# Minibinder replacements against a carboxypeptidase regulatory-like domain-containing protein

The target was a carboxypeptidase regulatory-like domain-containing protein from Deinococcus.

Target sequence: MKKISGLVALGLTLSLASCGGGPAPVPTESDPPVTQISGHVMGGSGSGTVTLPSSRGTLAQAPVDAQGNFVLTLPGAEKFAADLKTTEQVLSGIGCEGQLTSSVPAAKGYAVATLNAERTGLKDSVYAANLEIQYLPPKGKLTAYAWLYTDRATHLTGNLNCSKLVNNALQINLGVDVQTRSGWNVIEIYAEGLQSMNGNMRAVFGSSNNWRTATELRAQLPF

Starting binder: MSEEKYKRIVEKFIEALKKDLGFEVDEEELDEFLKYFVEAVENGWSNEHLLKMLLSYFKIELSDERFKEYLEKFSRIYEEEVKK

Here is the predicted structure of the unmutated complex.
């Protein structure tokens, strides 16, 4: 009966992993790939365009409908292959500094967080970001998103200062604990606090987001 | 700003609210609110948001017109105490 005891032990392990109330699910290789950015441009009016810029030109673009909605197809790696960075440096492109460790040192990546939006009354950079004010206790809560390509799965860990993301108007410190898949990954940035904001980055399933200019985000501050 | 000034600002404004709206505030509520108030002031929150925080803590609802009136009153009290 040792065979049955071994199966029961494996079954108990699997049952504990499947119990409700566990950690929030992280995308795995069996989940659908990330192929699109979906969103709503808050500013401006009427139909327009969003583009994903790079130093080497436009990587992707999509129409914005009359209600401000868009679906942008993420570029294939051939479009930014010359701009791939080590995973230690990949988040510098979105304004984060600090030490980042990759479980696969040879992995390379590319990160984006900004689109250019053009509509009637709007020609500016936009961010998938929202700020909320909590009064009791007083604090700001920032939720933002970025898209991270890695050429292979890797586990990124570390601590980053992302204050440049907001022109150093706030100190933003983030713990990174991100398990990537090969290809594009959606990264949630969450931080809270007052003038010194602390939070984390984590991999999430993608969803549609509201996209705001820096001016619209700044107007959400209680200052 | 000293903690005494923060307390005077809140107490003067609470007294004005009591006269107009007839609500009561006990010492424990005042002391707890003062901790939040000091934190927000020291982090640069505007008078509008400081007033919204006070109204939220004490569960006071105001029309937009009444809010503007109390914001002016709060701002005068605040400015006068800062100048001392």
């Amino acid at each position: 009966m040792k065979k049955i005891s071994g199966l029961v032990a494996l079954g108990l392990t699997l049952s504990l992993a499947s119990c409700g109330g566990g950690p929030a699910p992280v995308p795995t290789e069996s989940d659908p790939p990330v192929t699109q950015i979906s969103g709503h441009v808050m500013g401006g009016s009427g139909s327009g365009t969003v583009t994903l810029p790079s130093s080497r030109g436009t990587l992707a673009q999509a129409p914005v409908d009359a209600q401000g909605n868009f679906v942008l197809t993420l570029p294939g790696a051939e479009k930014f292959a010359a701009d791939l960075k080590t995973t230690e440096q990949v988040l510098s492109g979105i304004g984060c500094e600090g030490q980042l460790t990759s479980s696969v040192p040879a992995a390379k990546g590319y990160a984006v967080a900004t689109l250019n939006a053009e509509r009637t009354g709007l020609k500016d950079s936009v961010y998938a970001a929202n700020l909320e004010i909590q009064y009791l206790p007083p604090k700001g809560k920032l939720t933002a998103y970025a898209w991270l390509y890695t050429d292979r799965a890797t586990h990124l860990t570390g601590n980053l200062n992302c204050s440049k993301l907001v022109n150093n108007a706030l100190q933003i410190n983030l713990g990174v604990d991100v398990q990537t898949r090969s290809g594009w990954n959606v990264i949630e940035i969450y931080a809270e606090g007052l003038q010194s904001m602390n939070g984390n980055m984590r991999a999430v399933f993608g969803s549609s987001n509201n996209w705001r200019t820096a001016t619209e985000l700044r107007a959400q501050l209680p200052f | 700003m000293s903690e005494e000034k923060y307390k005077r600002i809140v107490e003067k404004f609470i007294e004005a609210l009591k006269k107009d709206l007839g609500f009561e505030v006990d010492e424990e509520e005042l002391d707890e609110f003062l901790k939040y108030f000091v934190e927000a002031v020291e982090n640069g929150w505007s008078n509008e948001h400081l007033l919204k925080m006070l109204l939220s803590y004490f569960k006071i609802e105001l029309s937009d017109e009444r809010f503007k009136e109390y914001l002016e009153k709060f701002s005068r009290i605040y400015e006068e105490e800062v100048k001392k």

Every structure and outcome here came from computational prediction, and none was measured in an assay.

## W45L

Introduced into the starting binder, W45L was a large setback for predicted binding. From the loop between helices 2 and 3, W45 had reached the target's I133, Y135, P138, K139, L194, P222 and F223. With leucine, the binder could not be placed reliably. The broad indole ring probably bridged target segments that a smaller side chain could not span.

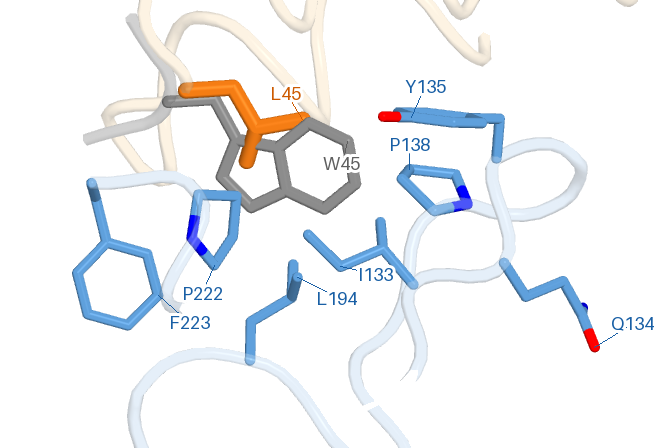
W45L near target I133, Y135, P138, L194 and P222, with the old side chain gray, the new one orange and target residues blue. Dashes in these pictures mark polar contacts in a single prediction; a bond that most other predictions lack is treated as absent in the text.

## S56A

I'd call S56A a winner for predicted binding, and it became the baseline. In helix 3, serine had grazed the target's L136, while alanine lightly touched both L136 and Y135. Elsewhere, W45 lost contact with target F223. These shifts explained little, though alanine favors helices and may have suited the nonpolar neighbors.

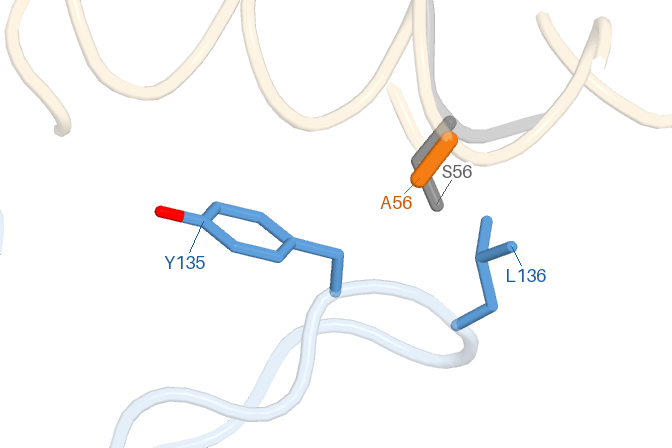
S56A beside target Y135 and L136.

## H49F+M53L

The prediction placed H49F+M53L far below the baseline. In helix 3, F49 rested against the target's I133, Y135, L221 and P222 but could not make histidine's hydrogen bond to Y135. L53 kept methionine's contact with target Y135 and lost P138, while binder W45 lost target K139. Wider nonpolar contact apparently did not offset these losses, though neither replacement was isolated.

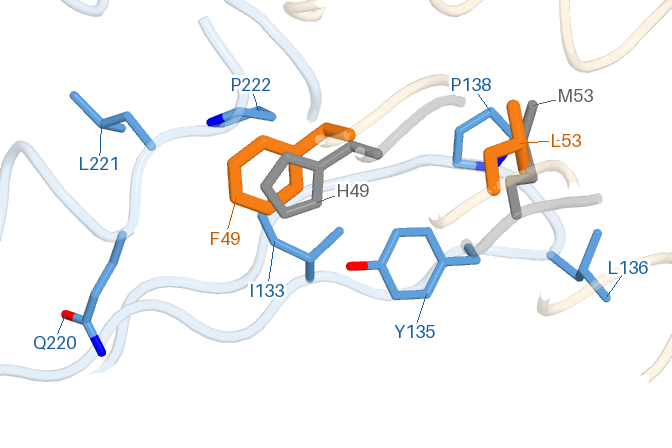
H49F+M53L among target I133, Y135, P138, L221 and P222.

## N43Q+Y57E

Bearing N43Q+Y57E, the binder was predicted to bind less strongly. In helix 2, Q43 kept contact with the target's L194, added a hydrogen bond to its backbone and reached Q195. E57 in helix 3 still met target L136, but binder Y36 lost that residue and W45 lost target K139. A carboxylate beside leucine may have cost more than the new bond gained.

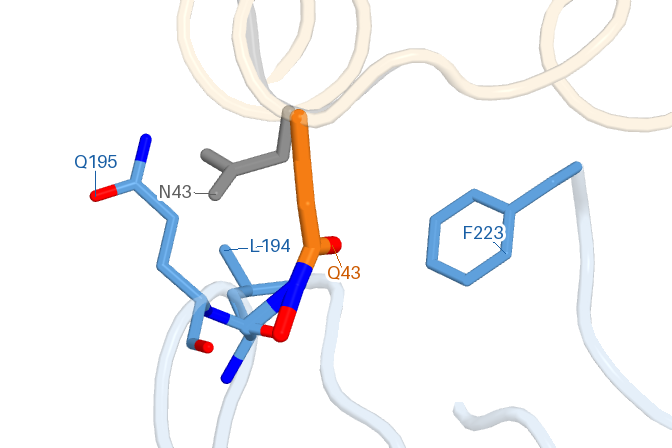
N43Q beside target L194, Q195 and F223.

## Y36N

Y36N was expected to lower affinity. The tyrosine in helix 2 had covered the target's L136, P137 and P138, whereas asparagine reached only P138. Binder S46 also lost its hydrogen bond to the backbone of target P222. A short polar side chain seemed poor cover for this leucine and proline loop.

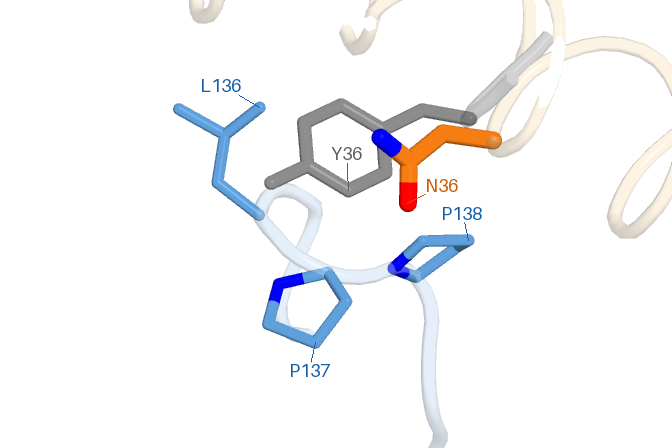
Y36N against target L136, P137 and P138.

## E39Q+N43S

E39Q+N43S was a predicted improvement on the baseline and was carried forward. Both positions lay in helix 2. E39 had leaned on the target's P138 and L194, which Q39 only brushed, and S43 kept asparagine's contact with L194. No added contact accounted for the gain. Removing charge or bulk beside nonpolar residues could have helped.

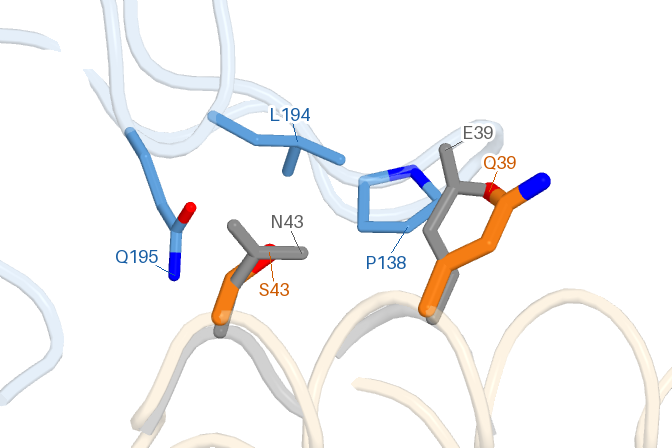
E39Q+N43S near target P138, L194 and Q195.

## V10I+K52R+M53A+I60V

Introduced together, V10I+K52R+M53A+I60V set predicted binding far back. Binder positions 10, in helix 1, and 60, in a loop, had no persistent target contact before or after. In helix 3, R52 lay against the target's Y135 as lysine had, while A53 kept Y135 but lost P138. That echoed M53L and suggested methionine's reach mattered, although effects on the binder's fold could not be excluded.

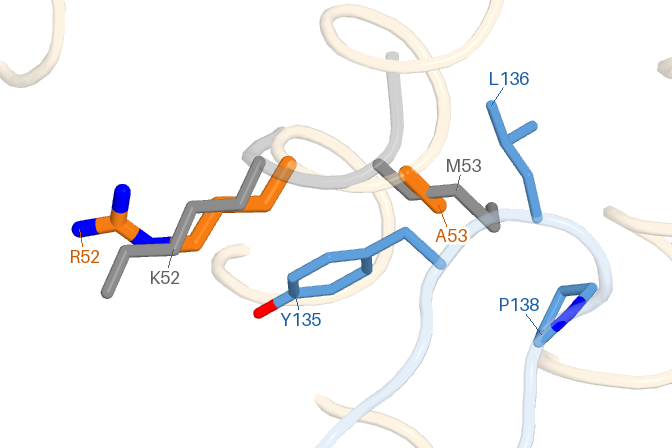
K52R+M53A near target Y135, L136 and P138.

## G44F+S46Y+H49Y+Y57I

I'd call G44F+S46Y+H49Y+Y57I a heavy loser for predicted binding. In the baseline's loop, G44 had skimmed the target's P222 and F223, and S46 had made a backbone-to-backbone hydrogen bond with P222. H49 had hydrogen-bonded to target Y135, and Y57 had met L136. The candidate gave no trustworthy complex, leaving the cause open, though three new rings close together may have crowded the site.

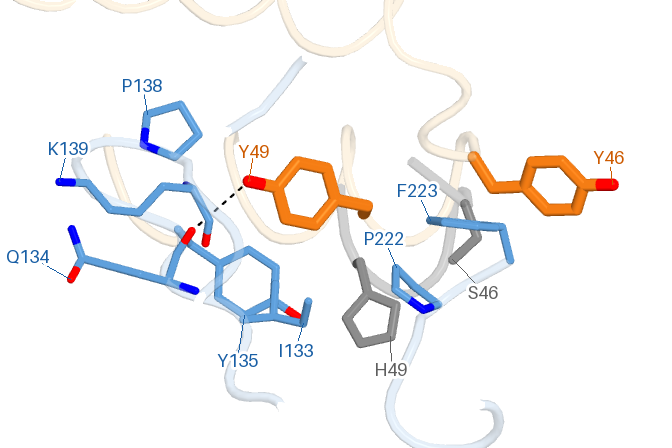
S46Y+H49Y near target I133, Y135, P222 and F223.

## Y36F+S43Y

Modelling put Y36F+S43Y far below the baseline. F36 preserved tyrosine's contacts with the target's L136, P137 and P138, and Y43 added Q195 to serine's contact with L194. The contacts did not explain the drop. Exchanging serine for a bulky ring was the more drastic change and the likelier suspect.

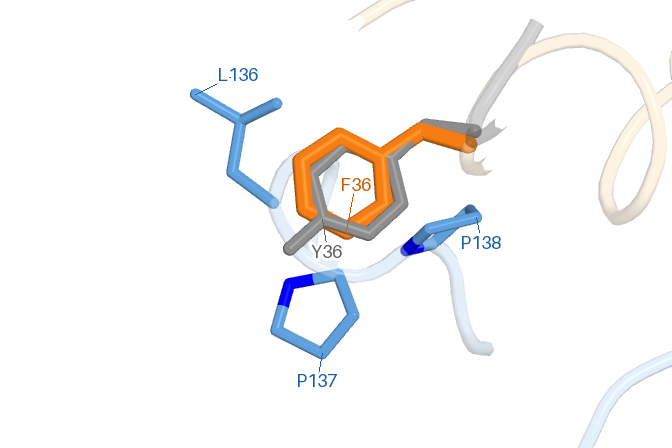
Y36F against target L136, P137 and P138.

## D26S+Y36F+G44F+S46R

Bearing D26S+Y36F+G44F+S46R, the binder was predicted to bind more strongly, and this candidate became the baseline. Loop position 26 stayed clear of the target. F36 retained the target's L136, P137 and P138, and F44 added Q195 to glycine's glancing contacts with P222 and F223. R46 kept the backbone bond to target P222, lay along P222 and F223, and hydrogen-bonded to the backbone of L221. Binder H49 also settled against target Y135.

Arginine's long chain and polar tip offered a plausible explanation, but no replacement was isolated. The presence of F36 here strengthened the suspicion of S43Y in the preceding candidate.

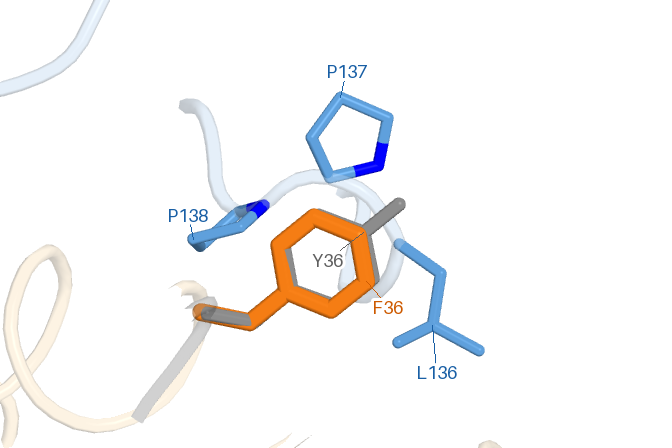
Y36F beside target L136, P137 and P138.

## Y57R

Y57R was expected to leave affinity about intact, and the baseline kept tyrosine. Both side chains touched only the target's L136, so a ring appeared unnecessary. Arginine's aliphatic stem could probably supply that contact while holding its charge farther away than glutamate could.

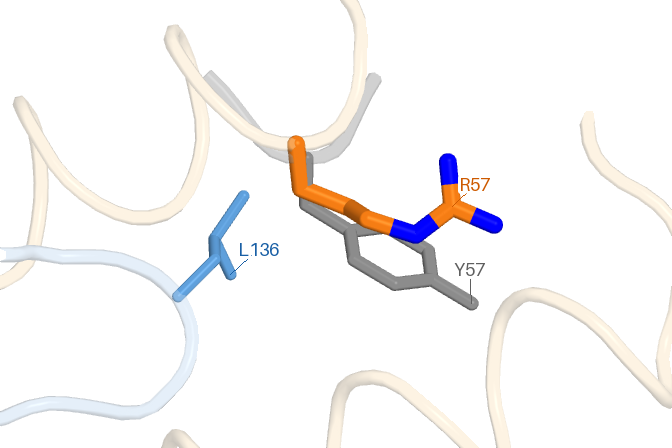
Y57R beside target L136.

## A40L

A40L was a large predicted regression from the baseline. Alanine in helix 2 had sat against the target's P138. Leucine also reached L194, as did binder Q39, but F36 lost target L136 and S43 lost L194. The extra bulk seemed to shift the helix at its neighbors' expense.

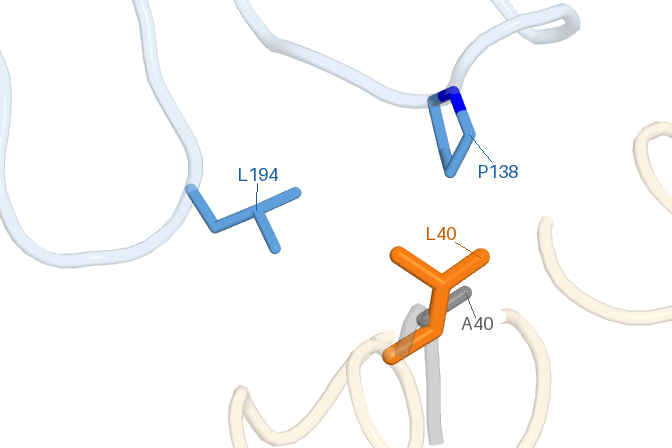
A40L near target P138 and L194.

## F44L+W45Y+R46G+A56S

In this binder, F44L+W45Y+R46G+A56S was a severe setback for predicted binding. The candidate yielded no dependable binding geometry. It shrank the lightly engaged F44, replaced the indole spanning the target's I133 to P222 contacts, removed the arginine lying along P222 and F223, and undid the favorable alanine near L136. Any of these could have contributed, though W45L made the tryptophan a strong suspect.

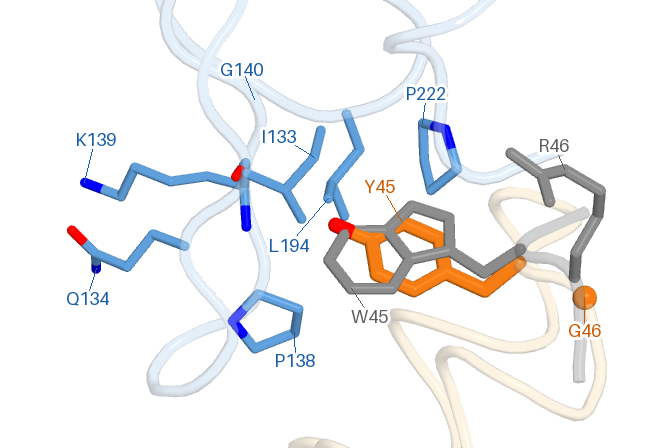
W45Y+R46G near target I133, P138, K139, L194 and P222.

## S43I+R46L

I'd call S43I+R46L a loser for predicted binding, by a wide margin. S43 had met the target's L194, and R46 had hydrogen-bonded to the backbone at L221 and P222. The candidate's placement was too uncertain to read new contacts. Leucine offered no side-chain donor, but neither was arginine essential in earlier baselines, so branched bulk at either position may also have interfered.

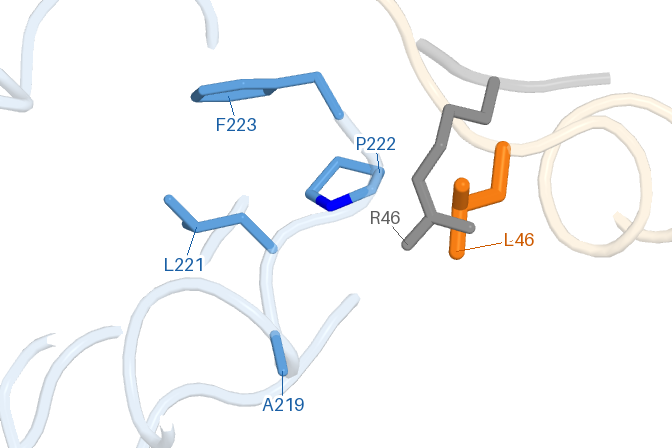
R46L near target A219, L221, P222 and F223.

## A40P+E42N+F44L+Y57H

The computed result for A40P+E42N+F44L+Y57H fell far below the baseline. P40 lost the target's P138, N42 lost a faint contact with Q195, L44 rested on F223 alone, and H57 only grazed L136. Binder V41 picked up target L194 and Q195, while F36, S43 and W45 lost L136, L194 and K139, respectively. Proline lacks a backbone amide hydrogen and may have distorted helix 2, which would fit this broad rearrangement.

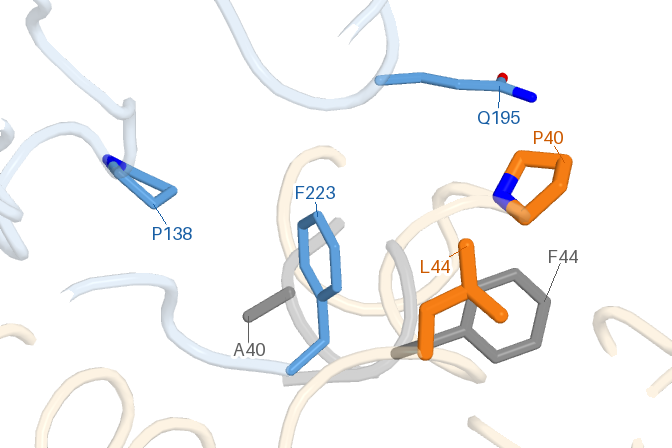
A40P+F44L near target P138, Q195 and F223.

## A40E+E42D+F44Y+W45F

With A40E+E42D+F44Y+W45F, the binder was predicted to bind far less strongly, and no credible arrangement with the target emerged. E42 and F44 had made only marginal contacts, including with the target's Q195. The likelier causes were a larger, charged residue where A40 had met target P138, and a smaller ring in place of the widely connected W45.

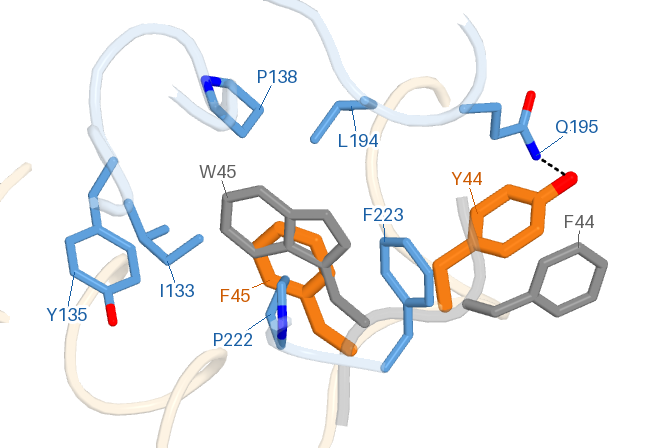
F44Y+W45F near target I133, Y135, P138, L194, Q195 and P222.

## F36L+Q39L+E42R+K52F

F36L+Q39L+E42R+K52F was expected to lower affinity. L36 held the target's P137 and P138 but lost L136. L39 and R42 remained peripheral, near target P138 and L194 and near Q195, respectively, and F52 met Y135 as lysine had. The lost contact recalled Y36N and suggested that position 36 needed a ring's reach, although the other replacements may have contributed.

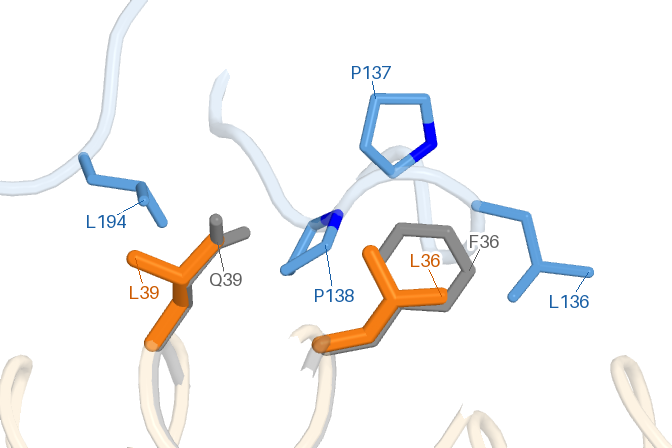
F36L+Q39L near target L136, P137, P138 and L194.

## Q39M+E42A+S43V+H49F

Q39M+E42A+S43V+H49F was a steep predicted regression from the baseline, with no reliably modelled complex. Q39 and E42 had been at the interface's fringe, S43 had met the target's L194, and H49 had contacted I133, Y135 and P222. Phenylalanine could not supply histidine's hydrogen bond to Y135, and valine added branching at position 43. Both echoed earlier setbacks, without separating the causes.

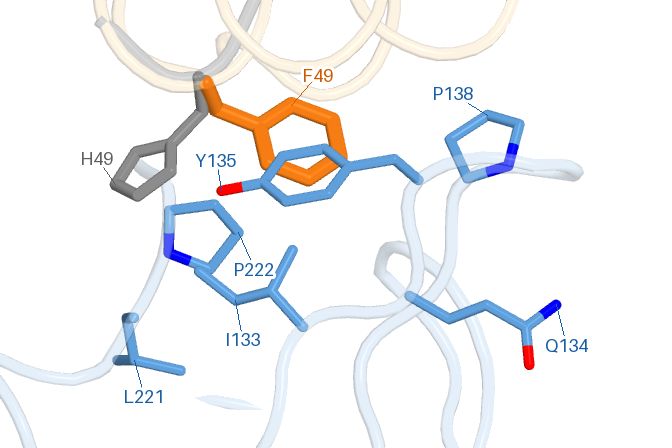
H49F, laid onto the earlier design's pose, near target I133, Y135, L221 and P222.

## The resulting design

The best design carried D26S+Y36F+E39Q+N43S+G44F+S46R+S56A. Its predicted binding was far better than the starting binder's, and its interface was modelled with confidence.

Final binder: MSEEKYKRIVEKFIEALKKDLGFEVSEEELDEFLKFFVQAVESFWRNEHLLKMLLAYFKIELSDERFKEYLEKFSRIYEEEVKK

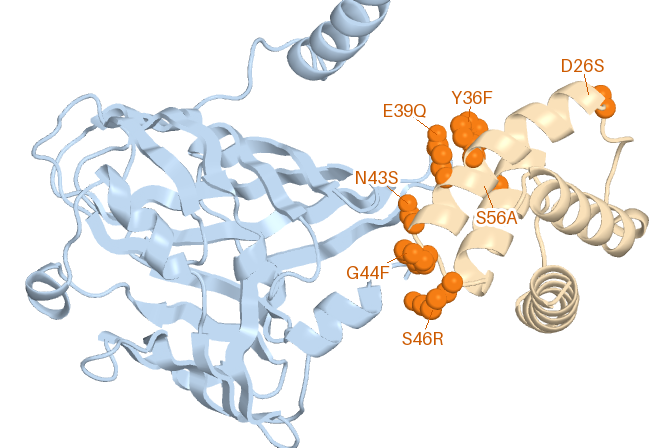
The whole final complex, with the target pale blue, the binder pale orange and side chains differing from the start as orange spheres.

## What the predictions favored

The predictions favored close cover of a largely nonpolar target surface, formed by I133 through K139, L194, and L221 through F223. Binder W45 had the widest reach, and every candidate replacing it lost a reliable placement. Position 36 did best with an aromatic ring across target L136, P137 and P138. Single replacements favored alanine over leucine at position 40 and over serine at 56.

Evidence from combined replacements was less certain. It favored binder H49 for its hydrogen bond to target Y135, M53 for reaching both Y135 and P138, and R46 for engaging the backbone at L221 and P222. It also supported a small polar serine at 43 beside target L194, with neutral Q39 and aromatic F44 at the edge. Position 57 accepted tyrosine or arginine against target L136.

The changes to avoid were smaller side chains at binder positions 36, 45 and 53, bulk, charge or proline at 40, large or branched residues at 43, and phenylalanine or tyrosine at 49. Extra contacts alone were a poor guide, since several candidates gained them while predicted binding fell.